The surface that the nanobody covered in this exercise was mostly helical, with an adjoining loop and strand at its edge. It belongs to an HTH ArsR-type domain-containing protein from Planctomycetota, and the sequence used may represent just one domain. All structures and binding effects described here were predicted by computation, and none was measured at the bench.

Target sequence: MAKAGRAAFREQAQGFGLLSDPTRLGILSLLAKGPKNVTALCQALGLKQPTVSHHLGLLRMGRLVVGTRQGKAVVYTTDRASLKALASALGKMMPK

Starting nanobody (VHH): QVQLQESGGGLVQAGGSLRLSCAASGHISSIVLVGWFRQAPGKEREFVGAILWKDNLTSYADSVKDRFTISRDNAKNTVYLEMNNLKPEDTAVYYCAAPSRLYSDFTSYKRYDYWGQGTQVTVSS

Computed backbone of the complex, before any changes:
Amino acid sequence: MAKAGRAAFREQAQGFGLLSDPTRLGILSLLAKGPKNVTALCQALGLKQPTVSHHLGLLRMGRLVVGTRQGKAVVYTTDRASLKALASALGKMMPK
Amino acid sequence: QVQLQESGGGLVQAGGSLRLSCAASGHISSIVLVGWFRQAPGKEREFVGAILWKDNLTSYADSVKDRFTISRDNAKNTVYLEMNNLKPEDTAVYYCAAPSRLYSDFTSYKRYDYWGQGTQVTVSS
Repeated sequence: MAKAGRAAFREQAQGFGLLSDPTRLGILSLLAKGPKNVTALCQALGLKQPTVSHHLGLLRMGRLVVGTRQGKAVVYTTDRASLKALASALGKMMPK
Repeated sequence: QVQLQESGGGLVQAGGSLRLSCAASGHISSIVLVGWFRQAPGKEREFVGAILWKDNLTSYADSVKDRFTISRDNAKNTVYLEMNNLKPEDTAVYYCAAPSRLYSDFTSYKRYDYWGQGTQVTVSS
């Protein structure tokens, strides 16, 4: 019981930690408007590709974004279910 | 320099389980991520899964999702690949690898700079 409860908080903490960075929030906000490749994200954010690629890697590892190959490029989208789960978790922490 | 060494491969019957180890040495503090790849004869190295070194976040290929688990023992600088419900199509040489930094396309074997020697896994039907 205690181990299962703490494991759930660890997963939530990992998800919220992914959201605790301005660059990653910028990436997620841009992807909410539609699919984009790394080049488009770099241009929109005014950031160099290694920086954006690093943050995309973190978001992809944490299952907040999904990469799909379209031709020679990878196109990124948000994982709606994973983001909804974090929003729900945060909602449950609000006072009634 | 990071050195990686796989161990734990062998012959196993279909439906069986096997745990591979990837021991890391050298410049351990520079490790960001450890990926597992496999290569069947005549094929390219295929992404199996990966684990972030510090945060223990994991990612898996769809073909092994729910059957394989990646974990890390921080004290031993070792990453494990626990393979369950093995199938003949899982037969391959398994490699662990590490990139110099995290990339958005971390499933591409071309992003990895440090590789182990590989360990053979054979799943008989």

Residues are numbered sequentially along each chain, without an antibody numbering scheme. At the start, the nanobody's CDR3 loop lay along the target helix running from Pro50 to Gly62, while CDR1 and CDR2 gathered around target Met61. Every mutation was made in the nanobody, and each round was built on and compared with the best design so far.

## Round 1: position 55

D55G, in CDR2, improved predicted binding and was kept. Asp55 had only grazed target Gln14, and the glycine made no lasting contact, so the contacts do not explain the gain. Glycine may have eased the loop's turn or removed a charge that had no partner.

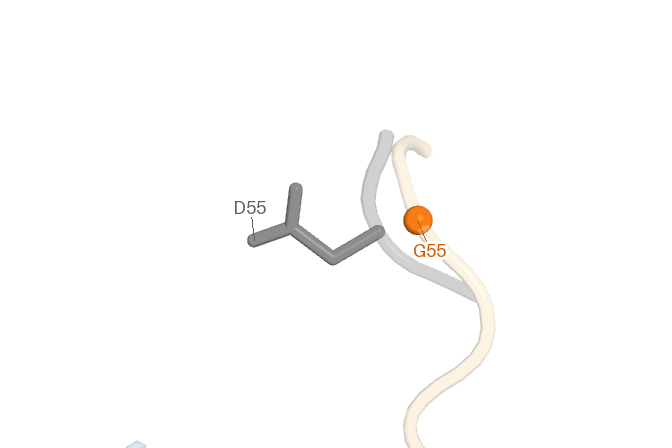
D55G, with no target residue near enough to draw; in the close-ups, old side chains are gray, new ones orange and target residues blue. The close-ups each come from a single predicted structure, whose polar contacts are dashed; the description keeps to bonds found in a majority of the models.

## Round 2: positions 104 and 106

The calculation favored S104A + F106Y, and both CDR3 mutations were carried forward. Ser104 had hydrogen-bonded to target Ser53 and Tyr76 through its hydroxyl. Ala104 gave up those bonds but kept the backbone-mediated ones to Ser53 and Arg60, and still nestled against Ser53, Leu56 and Tyr76. The hydroxyl was evidently dispensable in this partly hydrophobic niche.

Tyr106 covered target Gly57, Arg60 and Met61, as the phenylalanine had. Because the mutations came together, neither can take the credit alone.

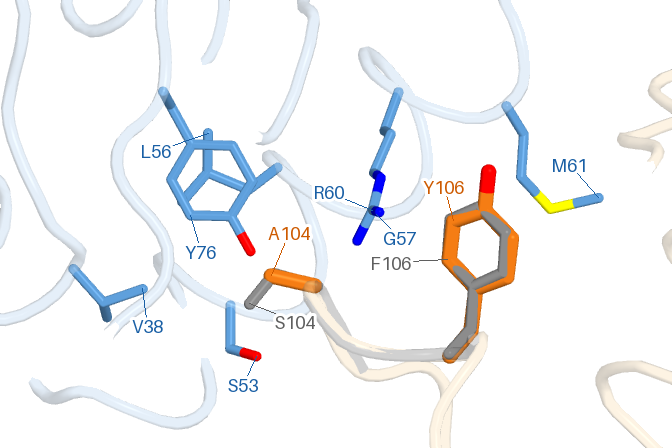
S104A + F106Y among target Ser53, Leu56, Gly57, Arg60, Met61 and Tyr76.

## Round 3: positions 102 and 104

L102V + A104R was strongly disfavored by the calculation and was dropped. Val102 still met target His54, Gly57 and Leu58 and added a backbone hydrogen bond to His54. Arg104 kept alanine's contacts and reached target Val38 as well.

A longer set of contacts thus accompanied a poorer result. Valine may have filled leucine's space less well, or the long, charged arginine may have been a poor match for a niche that suited alanine and serine.

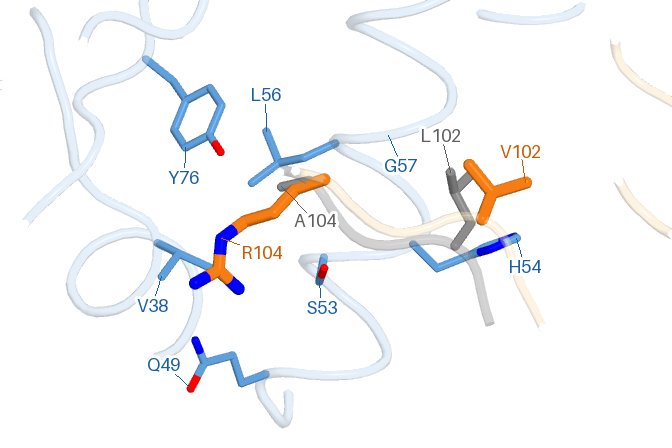
L102V + A104R near target Val38, Ser53, His54, Leu56, Gly57 and Tyr76.

## Round 4: position 106

With Y106L, predicted binding fell sharply, and tyrosine was retained. Its ring had spanned target Gly57, Arg60 and Met61, whereas leucine held no stable contact. A glycine leaves a flat opening on a helix face, which a ring can cover. Since phenylalanine had made the same contacts, aromatic shape probably mattered more than hydrophobicity alone.

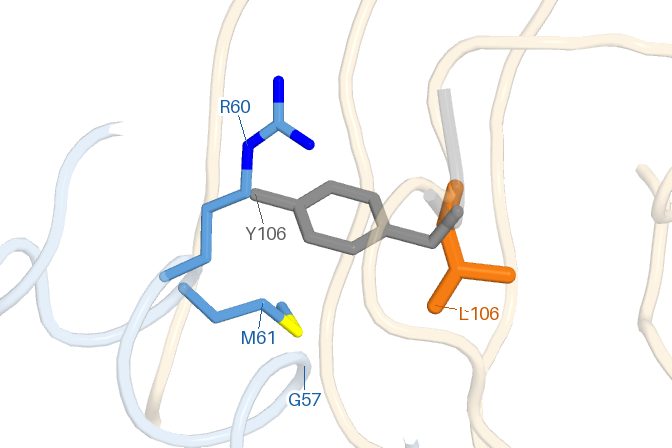
Y106L beside target Gly57, Arg60 and Met61.

## Round 5: positions 57 and 105

L57D + D105T was expected to reduce affinity greatly and was set aside. Leu57 in CDR2 had rested on target Met61, and Asp105 in CDR3 had only skimmed Arg60 and Tyr76. The variant could not be placed reliably on the target, so its contacts are unknown. Putting a carboxylate beside the methionine is a plausible cause, although the threonine may have contributed.

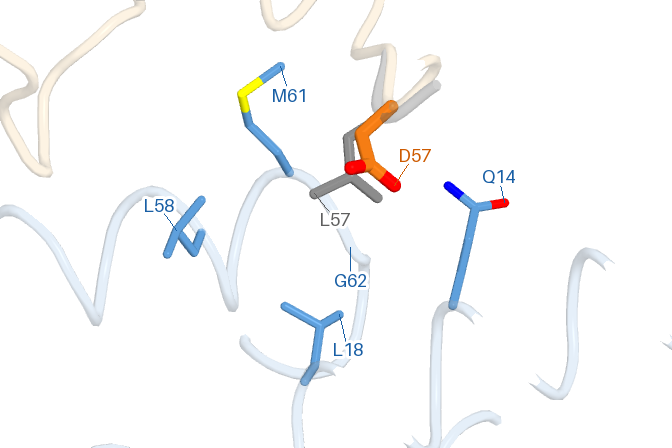
L57D, with the variant overlaid on the earlier design's pose, near target Gln14, Leu18, Leu58, Met61 and Gly62.

## Round 6: position 59

S59A left predicted binding essentially unchanged, so serine stayed. Both side chains touched target Met61 from CDR2, suggesting that a small residue was enough here, with or without a hydroxyl.

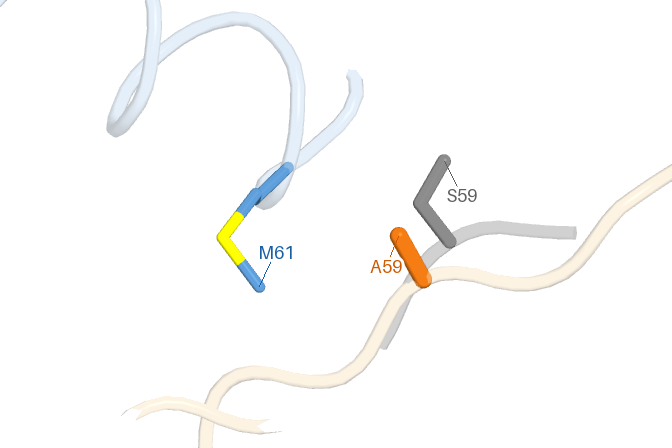
S59A next to target Met61.

## Round 7: positions 50 and 103

Predicted binding was reduced by A50G + Y103P, which was not adopted. Before and after, nanobody position 50 only brushed target Met61, and position 103 only brushed Ser53 and Gly57.

The changes appeared elsewhere: nanobody Asp105 gained salt bridges to target Arg60 and Arg69, while Ala104 lost a backbone hydrogen bond to Ser53. Proline restricts the backbone and may have shifted CDR3 at a cost that the salt bridges did not repay. The glycine's share is unknown.

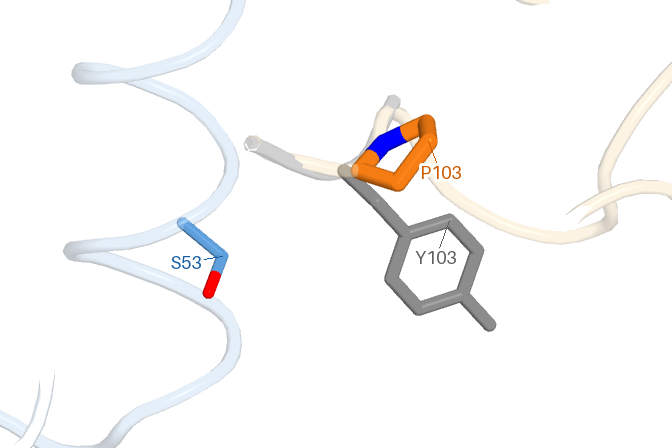
Y103P, one of this round's two mutations, near target Ser53.

## Round 8: positions 56 and 101

The calculation was indifferent to N56G + R101K, and neither was kept. Gly56, like the asparagine, had only a marginal contact with target Gln14, though nanobody Gly55 gained a backbone hydrogen bond to it. Lys101 lost the contact that arginine had made with target Pro50. These changes were either minor or offset each other.

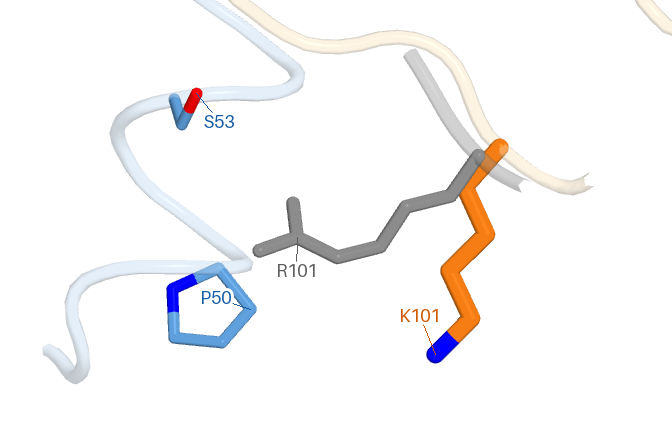
R101K, one of this round's two mutations, near target Pro50 and Ser53.

## Round 9: positions 103 and 105

Y103K + D105E was expected to leave affinity about the same and was not taken forward. Lys103 passed as lightly over target Ser53 and Gly57 as tyrosine had, suggesting that this ring mattered little. Glu105 preserved the negative charge and reached target Val74, with no apparent benefit to the pair.

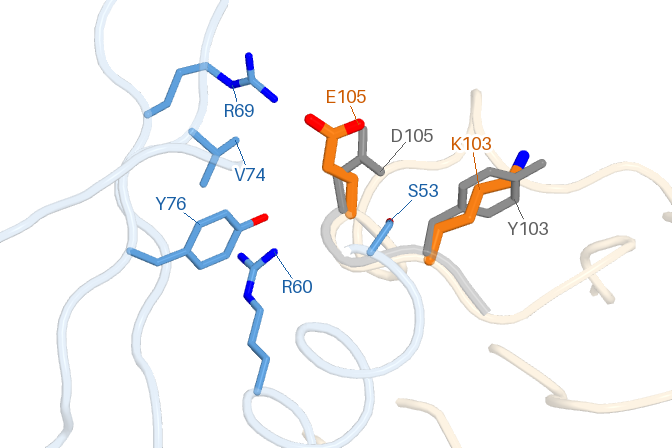
Y103K + D105E near target Ser53, Arg60, Arg69, Val74 and Tyr76.

## Round 10: position 58

After T58E, predicted binding was much as before, and threonine remained. Thr58 in CDR2 had formed a backbone hydrogen bond with target Arg63. Glutamate instead made a salt bridge to Arg10 and a hydrogen bond to Gln14. Polar groups must shed water to pair up, which may be why the exchange brought no net gain.

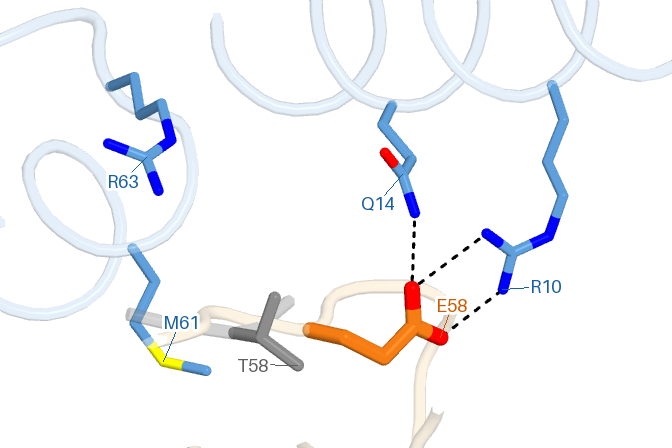
T58E with target Arg10, Gln14, Met61 and Arg63.

## Round 11: positions 52 and 105

The calculation heavily disfavored L52D + D105L, and the pair was discarded. Leu52 in CDR2 had lain against target Leu58 and Met61, but aspartate retained only Met61. Leu105 reached target Val74. Meanwhile, nanobody Ser59 lost touch with Met61, and Ala104 with Tyr76.

As in round 5, a charge had replaced a leucine beside Met61, which probably disturbed a hydrophobic cluster. Both rounds also removed Asp105, however, so neither isolated that explanation.

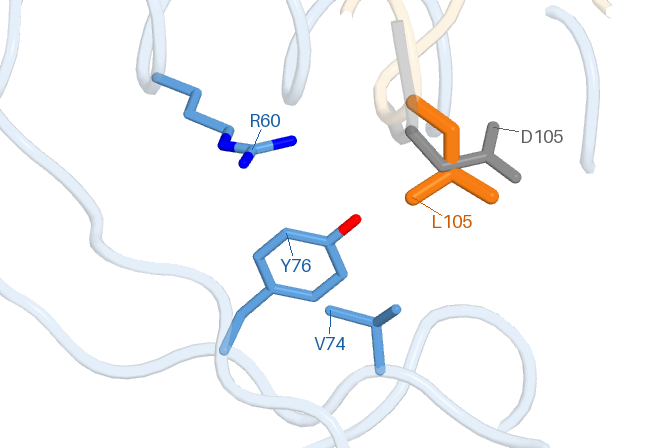
D105L, one of this round's two mutations, near target Arg60, Val74 and Tyr76.

## Round 12: position 105

D105W reduced predicted binding and was not kept. Tryptophan lay against target Arg60, Gly67 and Val74, making more contact than aspartate had. Position 105 sits near target Arg60 and Arg69, so losing its negative charge may have outweighed the added packing. That reading fits the tolerated glutamate and the declines with threonine and leucine, although each of those came with a second mutation.

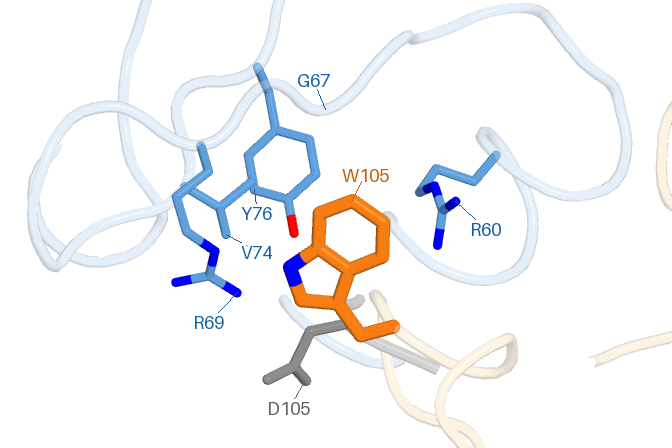
D105W among target Arg60, Gly67, Arg69, Val74 and Tyr76.

## Round 13: position 102

A large drop in predicted binding followed L102P, so leucine stayed. It had touched target His54, Gly57 and Leu58, while proline reached only His54. Nanobody Leu33 in CDR1 also lost target Met61, and Arg101 lost Pro50, although Asp105 gained a salt bridge to Arg60.

Together with the valine variant, this suggests that leucine's reach helped seat CDR3 on the helix. Proline's rigid backbone may have added to the disruption.

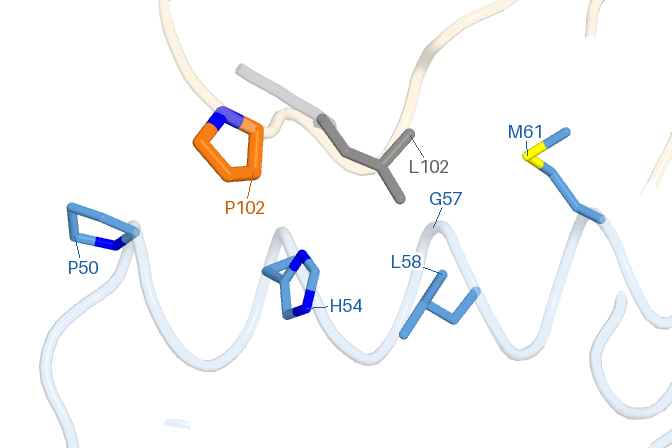
L102P near target Pro50, His54, Gly57, Leu58 and Met61.

## Round 14: position 107

T107D was expected to enhance affinity and joined the best design so far. Thr107 in CDR3 had made only glancing contact with target Arg60, whereas aspartate formed a salt bridge with it. The likely advantage was that this charge pair came without sacrificing an established contact, unlike the exchange at position 58.

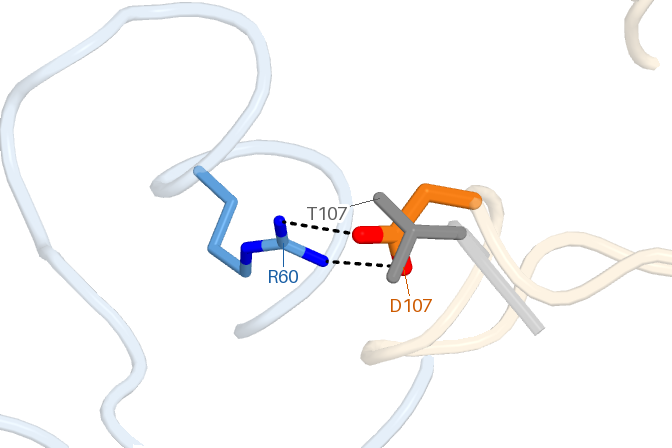
T107D beside target Arg60.

## Round 15: position 101

R101K, now tested alone, made no clear difference to predicted binding and was not adopted. Arg101 had leaned on target Pro50 and hydrogen-bonded to its backbone, and lysine maintained neither interaction. In agreement with round 8, these contacts at the end of the helix appeared to contribute little.

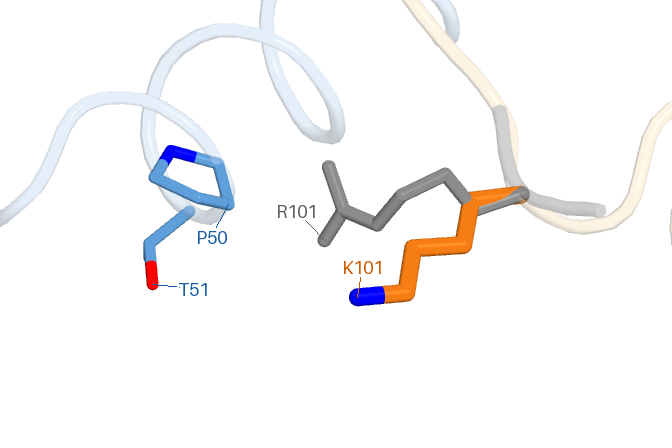
R101K near target Pro50 and Thr51.

## Round 16: position 32

The calculation neither favored nor disfavored V32E, so valine was retained. This CDR1 residue had no persistent target contact, and glutamate only just reached His54. Elsewhere, nanobody Leu57 gained a backbone hydrogen bond to target Gln14 and a contact with Leu18, and Arg101 met His54. These additions yielded no net predicted benefit.

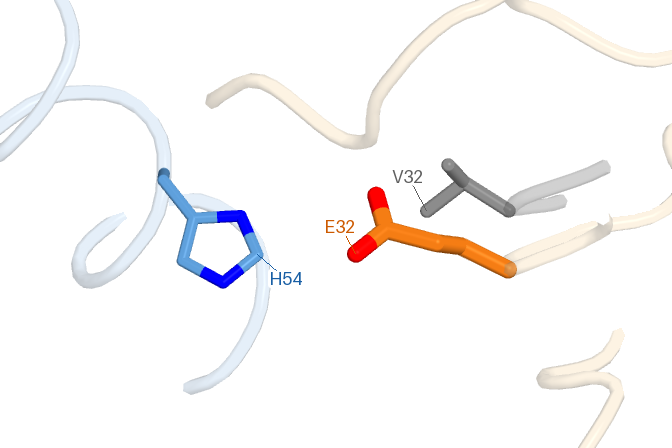
V32E near target His54.

## What the predictions favor

The best design overall came from round 14 and carried D55G + S104A + F106Y + T107D. Its predicted binding was much improved over the start, and its interface was modelled with confidence.

Final nanobody: QVQLQESGGGLVQAGGSLRLSCAASGHISSIVLVGWFRQAPGKEREFVGAILWKGNLTSYADSVKDRFTISRDNAKNTVYLEMNNLKPEDTAVYYCAAPSRLYADYDSYKRYDYWGQGTQVTVSS

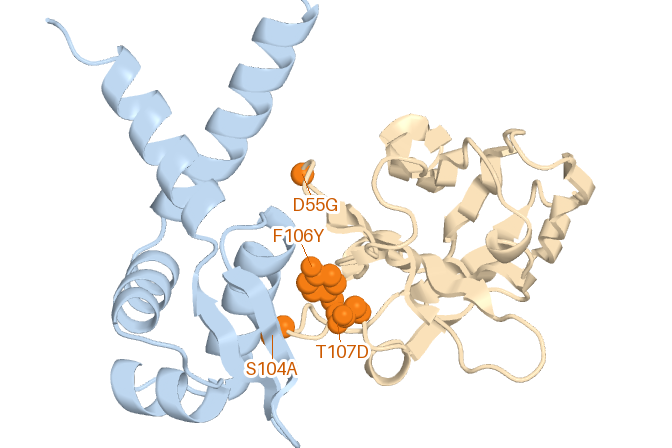
The final complex, with the target pale blue, the nanobody pale orange and the side chains that differ from the start shown as orange spheres.

Against this target, the predictions favor a CDR3 fitted closely to the helix. That means leucine at 102 against target His54, Gly57 and Leu58, and a small residue such as alanine at 104, with backbone hydrogen bonds to Ser53 and Arg60. Position 106 calls for an aromatic ring over Gly57, Arg60 and Met61, and the final tyrosine also hydrogen-bonded to the Met61 backbone. Aspartate at 107 pairs with target Arg60, and an acidic residue appears preferable at 105.

Around target Met61, the favored design keeps nanobody Leu33, Leu52 and Leu57, with a small residue at 59 and glycine at 55, just outside the contact area. Positions 32, 58 and 101 tolerated the substitutions tried.

The predictions argue against proline at 102, leucine at 106 and tryptophan at 105. On the weaker evidence of paired mutations, they also discourage aspartate at 52 or 57, valine at 102, proline at 103 and arginine at 104. Extra contacts are a poor trade if they unsettle the fit along the helix or around Met61.